Antibody edits against a Cytophagales sterol-binding domain protein

Target, a sterol-binding domain protein from Cytophagales: MTLQELTDNIRSRVANADSLDATAKLVTDQGVVFINAKQSPATVSNDDAPADCEMHVSVNDLEKMGTGDLNPMMAFMTGKLKVKGDMGVAMKLGQVMG

Starting antibody Fv: VH: QVQLQESGPGLVKPSETLSLTCTVSGFSINDDNWHWVRQAPGKGLEWLGVIILFGRTYYNTPFTSRLTISVDTSKNQFSLKLSSVTAADTAVYYCARAEIETFDHWGQGTLVTVSS VL: EIVLTQSPDFQSVTPKEKVTITCRASQSVGSGLHWYQQKPDQSPKLLIKHVSTLASGIPSRFSGSGSGTDFTLTINSLEAEDAATYYCQQTNSLPFTFGQGTKLEIK

This is the structural model for those sequences.
Amino acid sequence: MTLQELTDNIRSRVANADSLDATAKLVTDQGVVFINAKQSPATVSNDDAPADCEMHVSVNDLEKMGTGDLNPMMAFMTGKLKVKGDMGVAMKLGQVMG
Amino acid sequence: QVQLQESGPGLVKPSETLSLTCTVSGFSINDDNWHWVRQAPGKGLEWLGVIILFGRTYYNTPFTSRLTISVDTSKNQFSLKLSSVTAADTAVYYCARAEIETFDHWGQGTLVTVSS
Amino acid sequence: EIVLTQSPDFQSVTPKEKVTITCRASQSVGSGLHWYQQKPDQSPKLLIKHVSTLASGIPSRFSGSGSGTDFTLTINSLEAEDAATYYCQQTNSLPFTFGQGTKLEIK
């Protein structure tokens, strides 16, 4: 999966979600996906900027977590997934993506 | 830049609890993975367990009843307690962090001897 | 639990020789196979990650190969400083496991 495919998937999933009243970014091996969910509909871009929550993960590993081929706890235990900032934002974003 | 340093008593009596602390510097302990690995004298490496965010832990099977790993975020430290020790628990104990599956940061190791 | 079996347990080697150490997994570990070097009284040092990728600062005389269950660490021209114990590790599944180690000594 490419960064653009991931970005398009995220954009479609957040389009119908309630506002998270936060910003989040995915910092990946292919670039950044920045989510501004302080408004409805949320905007999604590939520009890098400060966010309330950062999630550090490769695009491949994020795809594997989405398909169930990688357990999120295993990803944390191996350092494949790291979260900085507001953990509550990270959990809400995971629910929207899930 | 990330540095890990083990500390604690080097001698523990049989049946007591082995207790070690790993001090982390150069990086916040929050939201990362922190491992304990040991090595008996003249033997190989044995993975003990890990702690991650929200205090979630996973322990290697032989240790599930005796091992506790915990975090003190205010001191930027994580710790190991191993109860009911025997001579078989004599080892050098290492703390470590994984970066994308590999242990790229290790403490210097501390020898703990279990003896009467 | 995935068991990793290294071969040989011990090897006495001459400088400039090619050295091969093998690691066999009891089941497939995919690309989750890594190699560490440990010198006496030191912490383990990462050599090779994900089968074949050299860690930062590791000399090019070290290389890794293999797939599935069978993996190899190669030292193409051994130097005296390479006298150490070498461990393979798998991170494909919990618990993480190490091979029993291979000790290299210089003749």
């Amino acid at each position: 999966m490419t960064l653009q495919e991931l970005t398009d998937n995220i954009r479609s999933r957040v389009a119908n979600a309630d506002s998270l009243d936060a910003t989040a970014k995915l910092v990946t091996d292919q670039g950044v996906v920045f989510i501004n969910a302080k408004q409805s509909p949320a905007t999604v871009s590939n520009d890098d900027a400060p966010a309330d929550c950062e999630m550090h993960v490769s695009v491949n590993d994020l795809e594997k977590m989405g398909t169930g081929d990688l357990n999120p706890m295993m990803a944390f235990m191996t350092g494949k997934l790291k979260v900085k900032g507001d953990m509550g934002v990270a959990m809400k974003l995971g629910q929207v993506m899930g | 830049q990330v540095q890990l340093q083990e500390s604690g008593p080097g001698l523990v009596k049989p049946s007591e609890t082995l207790s070690l602390t790993c001090t982390v510097s150069g990086f916040s302990i929050n939201d990362d993975n922190w491992h304990w690995v040991r090595q008996a004298p003249g033997k190989g490496l044995e993975w003990l367990g890990v702690i991650i965010l929200f205090g979630r832990t996973y322990y290697n099977t032989p240790f599930t009843s005796r091992l506790t790993i915990s975090v003190d975020t205010s001191k930027n430290q994580f710790s190991l307690k191993l109860s009911s020790v025997t001579a078989a628990d004599t080892a050098v104990y290492y703390c470590a962090r994984a970066e994308i599956e590999t242990f790229d940061h290790w403490g210097q190791g501390t020898l703990v001897t279990v003896s009467s | 639990e995935i068991v990793l079996t290294q071969s040989p347990d011990f090897q006495s080697v001459t400088p400039k020789e090619k050295v091969t150490i093998t690691c066999r997994a009891s089941q497939s570990v995919g690309s989750g196979l890594h190699w560490y070097q440990q010198k006496p009284d030191q912490s383990p040092k990462l050599l090779i990650k994900h089968v074949s990728t050299l860690a930062s600062g590791i000399p090019s005389r070290f290389s890794g190969s293999g797939s599935g269950t069978d993996f190899t660490l190669t030292i193409n021209s051994l130097e005296a400083e390479d006298a150490a114990t070498y461990y393979c590790q798998q991170t494909n599944s919990l618990p993480f496991t190490f091979g029993q180690g291979t000790k290299l000594e210089i003749k």

The site combines a largely hydrophobic helical patch (Met74, Phe76, Met77, Thr78, Met87) with two positive charges, Lys80 in a loop and Lys82 on a strand. Antibody residues are marked heavy or light, unmarked residues are the target's, and numbering is sequential along each chain. Every structure and binding verdict here comes from computation, not experiment.

1. Heavy Ile52 and Leu53 touch Phe76, while heavy Ile100 and Glu101 hydrogen-bond to Thr78, backbone to backbone. What does changing heavy isoleucine 52 to alanine, leucine 53 to threonine, isoleucine 100 to phenylalanine and glutamate 101 to aspartate do to binding? Prediction: It greatly impairs binding. No reliable pose emerges to show why.

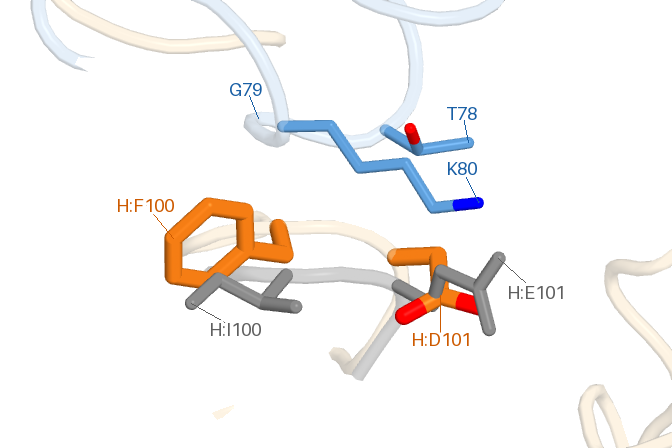
Heavy Phe100 and Asp101 overlaid on the earlier pose near Thr78 and Lys80, with old side chains gray, new ones orange and the target blue. Each close-up shows one of several predicted models, with close polar atoms joined by dashes; a bond that most other predictions lack is treated as absent in the text.

2. Heavy Asn33 touches Met77, heavy Leu53 touches Phe76 and Met87, and heavy Glu99 pairs with Lys82. What is expected from heavy asparagine 33 to histidine, leucine 53 to threonine and glutamate 99 to aspartate, plus noncontacting light valine 51 to alanine? Prediction: Probably diminished binding. The pose is too uncertain to explain it.

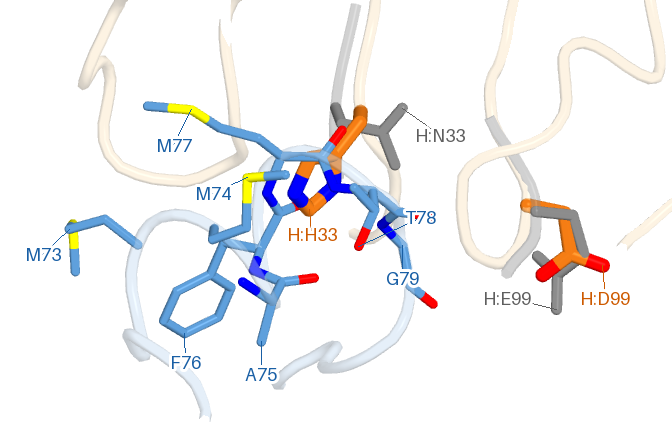
Heavy His33 and Asp99 overlaid on the earlier pose near Met77.

3. Heavy Ile52 and Arg56 share Met73. Would heavy isoleucine 52 to leucine and arginine 56 to glutamate make a stronger or weaker candidate? Prediction: Much weaker, it seems. There is no dependable pose; altered branching or reversed charge might disturb the packing.

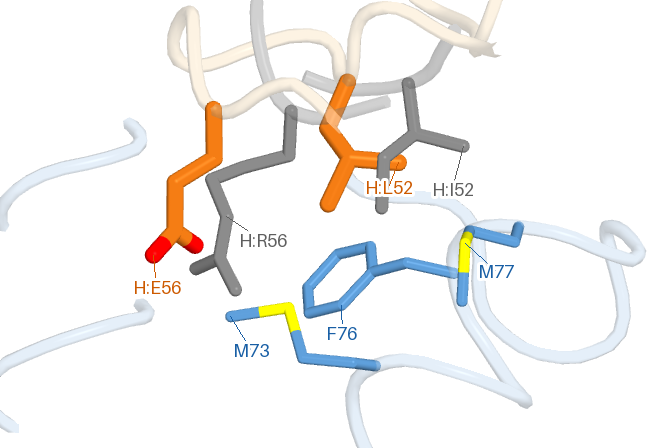
Heavy Leu52 and Glu56 with Met73, Phe76 and Met77.

4. Light Thr91 grazes Met74, and light Phe96 rests against Met74 and Thr78. What do light threonine 91 to asparagine and phenylalanine 96 to methionine do? Prediction: They greatly impair binding. Placement becomes uncertain, possibly for want of the ring. The starting design remains the current lead.

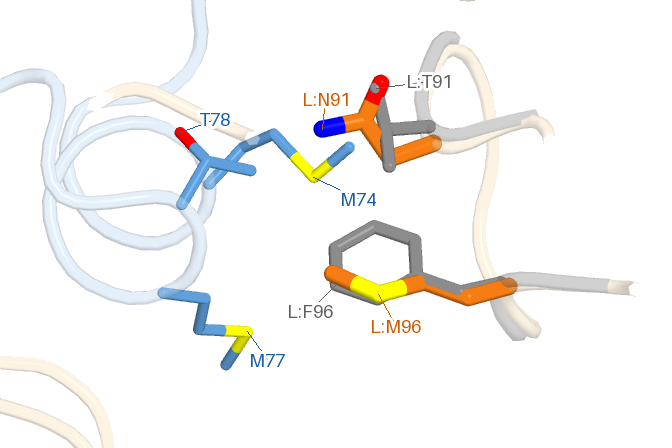
Light Asn91 and Met96 overlaid on the earlier pose near Met74 and Thr78.

5. Heavy Asn33, Arg56 and Ile100 contact Met77, Met73 and Thr78 respectively. What is expected from heavy asparagine 33 to histidine, arginine 56 to phenylalanine and isoleucine 100 to glycine, plus noncontacting light glycine 32 to aspartate? Prediction: Probably improved binding, making this the current lead. In a shifted pose, heavy His33 hydrogen-bonds to Phe76's backbone, heavy Phe56 covers Phe76 and Met77, and light Asp32 forms a salt bridge with Lys80. Together these may outweigh the lost backbone bonds to Met77 and Thr78.

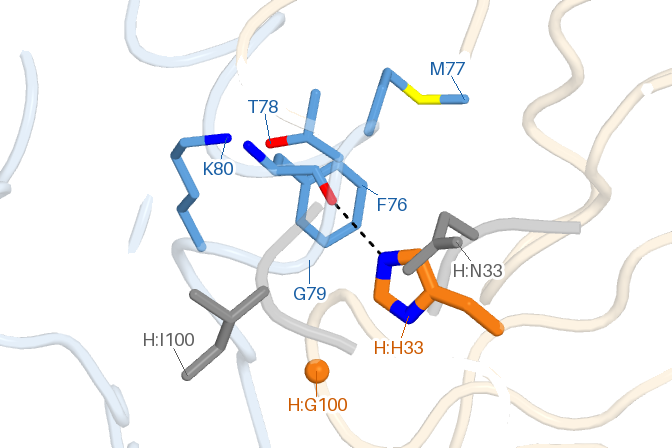
Heavy His33 and Gly100 with Phe76 through Lys80.

6. Heavy Leu53 now only grazes Phe76 and Val83, and heavy Tyr58 brushes Met77. Would heavy leucine 53 to threonine and tyrosine 58 to aspartate make a stronger or weaker candidate? Prediction: Stronger, it seems, and both edits are kept. The contacts stay marginal and do not explain the gain.

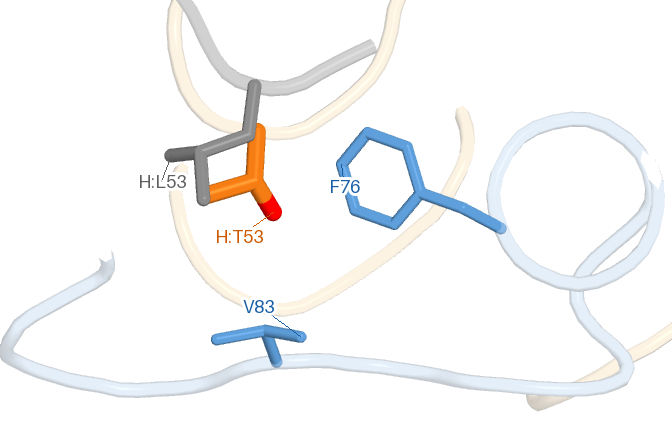
Heavy Thr53 with Phe76 and Val83.

7. Heavy Glu99 and Gly100 skim Lys82, light Asp32 pairs with Lys80, and light Phe96 touches Thr78. What do heavy glutamate 99 to leucine and glycine 100 to arginine, with light aspartate 32 to glycine and phenylalanine 96 to methionine, do? Prediction: They severely impair binding. No trustworthy pose results. Removing two acids and adding a positive charge plausibly suits the lysines poorly.

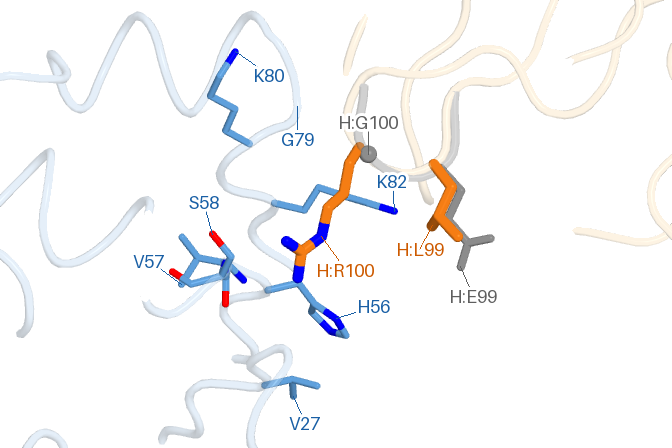
Heavy Leu99 and Arg100 overlaid on the earlier pose near Lys80 and Lys82.

8. Heavy Asp32 pairs with Lys82 and heavy Glu101 with Lys80, while heavy His33 and Ile52 engage Phe76. What is expected from heavy aspartate 32 to alanine, histidine 33 to phenylalanine, isoleucine 52 to aspartate and glutamate 101 to asparagine? Prediction: Probably diminished binding. The antibody sits differently, still touching Phe76, but losing these salt bridges and the histidine's hydrogen bond is likely costly.

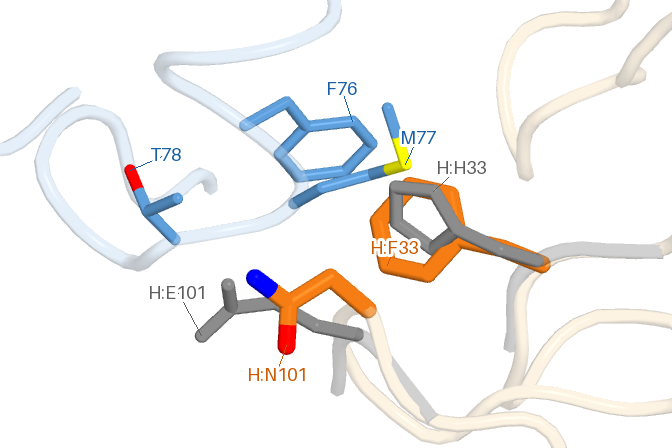
Heavy Phe33 and Asn101 near Phe76 through Thr78, with the old binder overlaid on the new pose.

9. Heavy Asp31 and Asp32 engage Lys82, heavy Phe54 touches Met87, and heavy Glu101 pairs with Lys80. Would heavy aspartates 31 and 32 to glutamate, phenylalanine 54 to serine and glutamate 101 to serine make a stronger or weaker candidate? Prediction: Much weaker, it seems. Neither new glutamate makes steady contact, and the serines give up Met87 and Lys80, losses that probably add up.

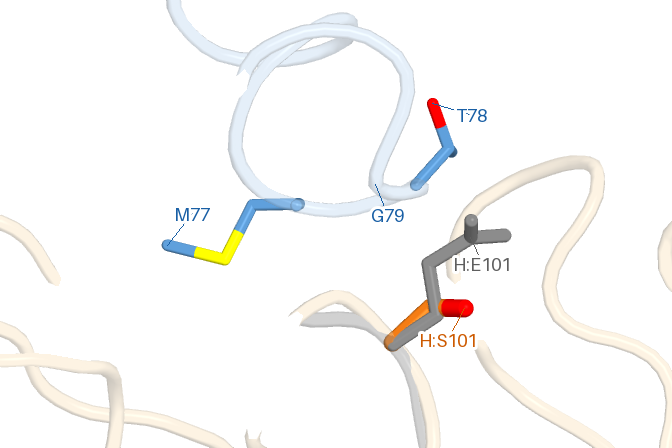
Heavy Ser101 near Thr78, with the old binder overlaid on the new pose.

10. Heavy Asp31 bonds to Lys82, light Asn92 grazes Lys80, and light Leu94 and Phe96 touch Thr78, the leucine also reaching Met74 and Met77. What do heavy aspartate 31 to tyrosine and light asparagine 92 to serine, leucine 94 to proline and phenylalanine 96 to isoleucine do? Prediction: They impair binding. Heavy Tyr31 loses the bond, light Pro94 misses Met77 and light Ile96 makes no steady contact, suggesting a looser fit.

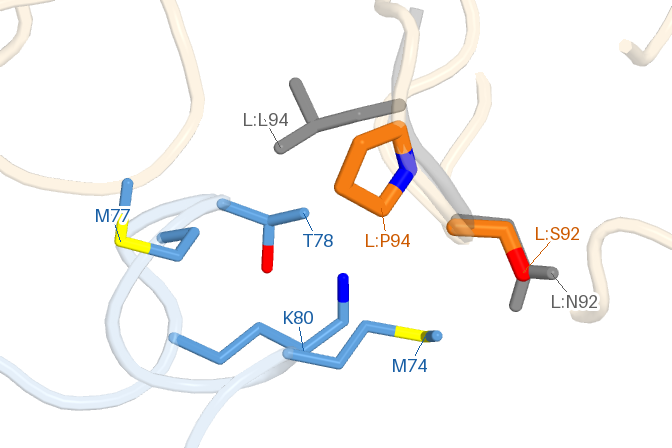
Light Pro94 and Ser92 with Met74, Met77, Thr78 and Lys80.

11. Light Leu94 spans Met74, Met77 and Thr78, sharing the last with light Phe96. What is expected from light leucine 94 to methionine and phenylalanine 96 to tyrosine? Prediction: Probably much diminished binding. The tyrosine gains a hydrogen bond to Thr78's backbone, but the methionine misses Met74. The new bond may not repay lost packing and the cost of burying a hydroxyl.

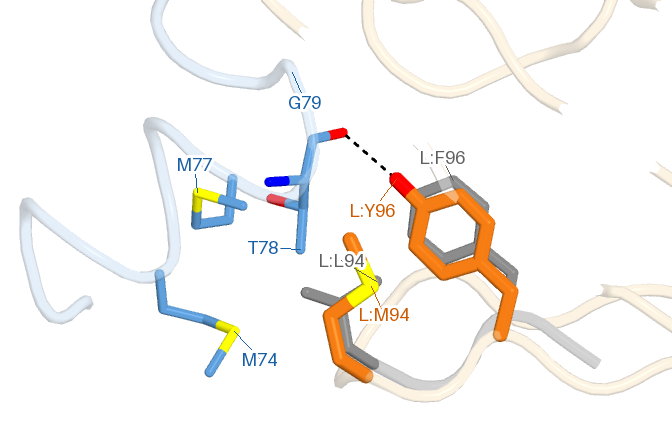
Light Met94 and Tyr96 with Met74, Met77 and Thr78.

12. Heavy Asp31, His33 and Glu101 make polar contacts with Lys82, Phe76 and Lys80 respectively, and light Leu94 covers Met74, Met77 and Thr78. Would heavy aspartate 31 to tyrosine, histidine 33 to methionine and glutamate 101 to glutamine, with light leucine 94 to phenylalanine, bind more strongly or weakly? Prediction: Much more weakly, it seems. In a different pose, light Phe94 reaches Asn71 and Met73, but those polar contacts vanish, and packing apparently cannot replace them.

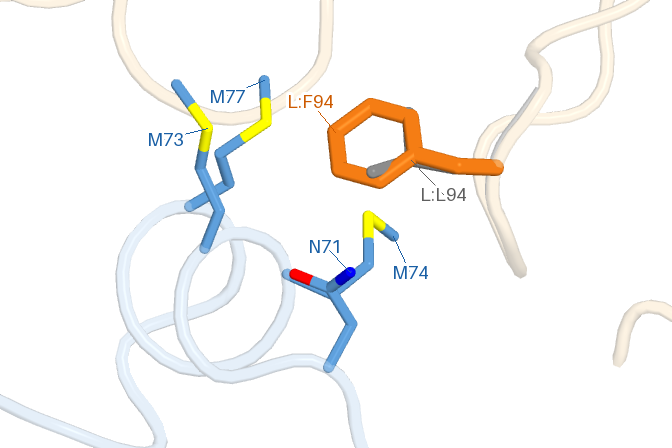
Light Phe94 near Asn71, Met73, Met74 and Met77, with the old binder overlaid on the new pose.

13. Heavy Ile52 touches Phe76 and Met77, and heavy Glu101 pairs with Lys80 but lies near the negative Asp61. What do heavy isoleucine 52 to alanine and glutamate 101 to aspartate do? Prediction: They enhance binding and join the current lead. The packing and salt bridge survive, heavy His33 and Phe54 settle against Phe76, and the shorter acid may escape repulsion from Asp61. Both edits were in step 1's losing set, so context seems to matter.

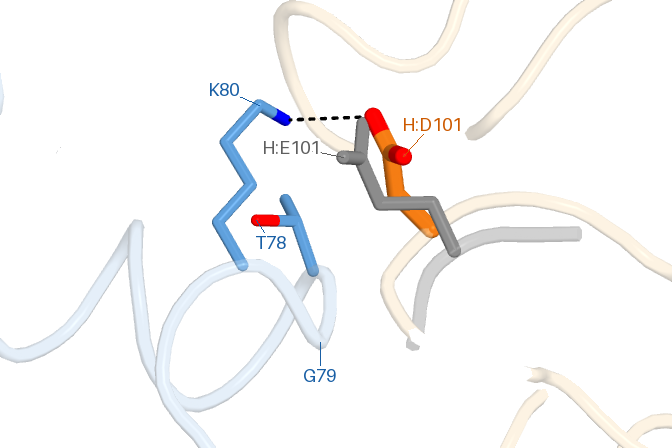
Heavy Asp101 with Thr78, Gly79 and Lys80.

14. Heavy Asp32 pairs with Lys82, light Thr91 makes a backbone hydrogen bond with Lys80, and heavy Trp34 and Thr102 lack steady contacts. What is expected from heavy aspartate 32 to glutamate, tryptophan 34 to methionine and threonine 102 to isoleucine, plus light threonine 91 to serine? Prediction: Probably improved binding, and all four carry forward. Both lysine contacts persist and heavy His33 gains Met77, perhaps through subtle loop adjustment.

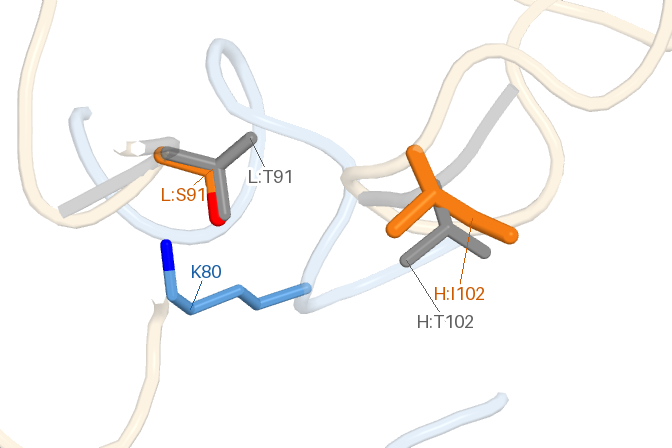
Light Ser91 and heavy Ile102 with Lys80.

15. Heavy Ala52 and light Leu94 share Met77, while heavy Thr53 brushes Phe76 and light Asn92 brushes Lys80. Would heavy alanine 52 to serine and threonine 53 to arginine, with light asparagine 92 to histidine and leucine 94 to isoleucine, make a stronger or weaker candidate? Prediction: Much weaker, it seems. Heavy Arg53 bonds to Gly85's backbone, but heavy Ser52 and light Ile94 lose Met77 and heavy Asp101 loses Lys80, likely a poor trade.

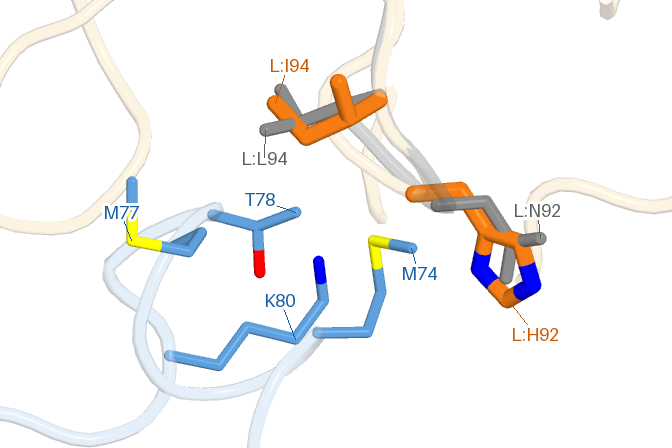
Light Ile94 and His92 with Met74, Met77, Thr78 and Lys80.

16. Heavy Thr53 grazes Phe76 and Val83, and light Ser91 bonds to Lys80. What does returning heavy threonine 53 to leucine and light serine 91 to threonine do? Prediction: It greatly impairs binding. The bond remains and the leucine meets Phe76 and Lys82, while heavy His33 loses Met77. Crowding is possible, but the contacts hardly explain so large a drop.

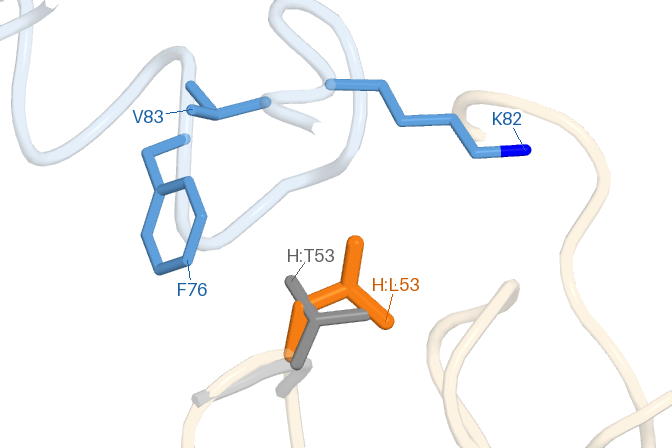
Heavy Leu53 with Phe76, Lys82 and Val83.

17. Heavy Glu32 pairs with Lys82, heavy His33 engages Phe76 and Met77, and light Asn92 skims Lys80. What is expected from heavy glutamate 32 to histidine and histidine 33 to asparagine, with light asparagine 92 to aspartate and noncontacting light alanine 55 to valine? Prediction: Probably about unchanged binding, so the current lead stays. Heavy Asn33 bonds to the backbones of Phe76 and Met77, and heavy Asp31 to Lys82, perhaps offsetting the lost salt bridge.

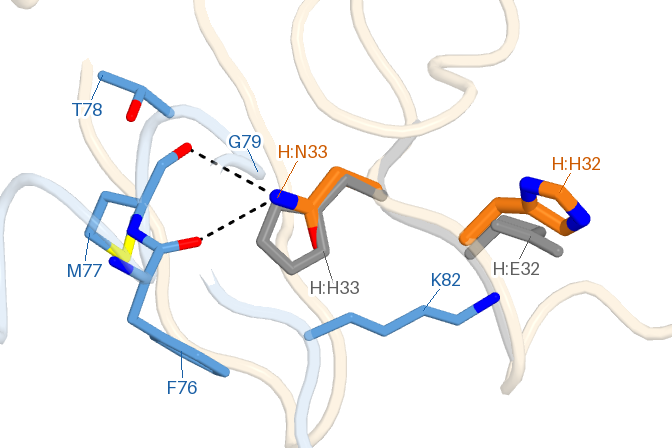
Heavy Asn33 and His32 with Phe76, Met77 and Lys82.

The best design, predicted to bind far better than the start, combines steps 5, 6, 13 and 14: VH: QVQLQESGPGLVKPSETLSLTCTVSGFSINDEHMHWVRQAPGKGLEWLGVIATFGFTDYNTPFTSRLTISVDTSKNQFSLKLSSVTAADTAVYYCARAEGDIFDHWGQGTLVTVSS VL: EIVLTQSPDFQSVTPKEKVTITCRASQSVGSDLHWYQQKPDQSPKLLIKHVSTLASGIPSRFSGSGSGTDFTLTINSLEAEDAATYYCQQSNSLPFTFGQGTKLEIK

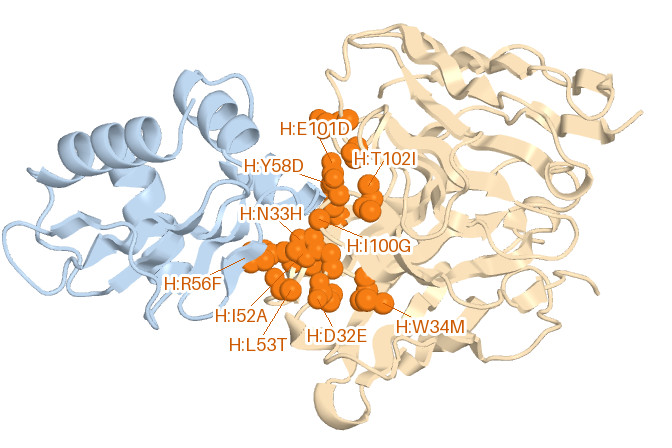
The final complex, with the target pale blue, the binder pale orange and side chains that differ from the start as orange spheres.

What does this target want from a binder? The predictions favor fitted hydrophobic packing on the helical patch: rings at heavy 54 and 56 and a small alanine at heavy 52 around Phe76, with light Leu94 and Phe96 covering Met74, Met77 and Thr78 between them. At heavy 33 they favor a side chain that can hydrogen-bond to Phe76's backbone, such as histidine or asparagine.

They also favor acids facing the lysines: heavy Asp101 and light Asp32 at Lys80, supported by light Ser91's backbone bond, and heavy Glu32 at Lys82, which appears more replaceable. They disfavor removing the acid at heavy 101, enlarging heavy Thr53, or replacing light Leu94 or Phe96. Every step combines edits, so these preferences for single positions remain inferences.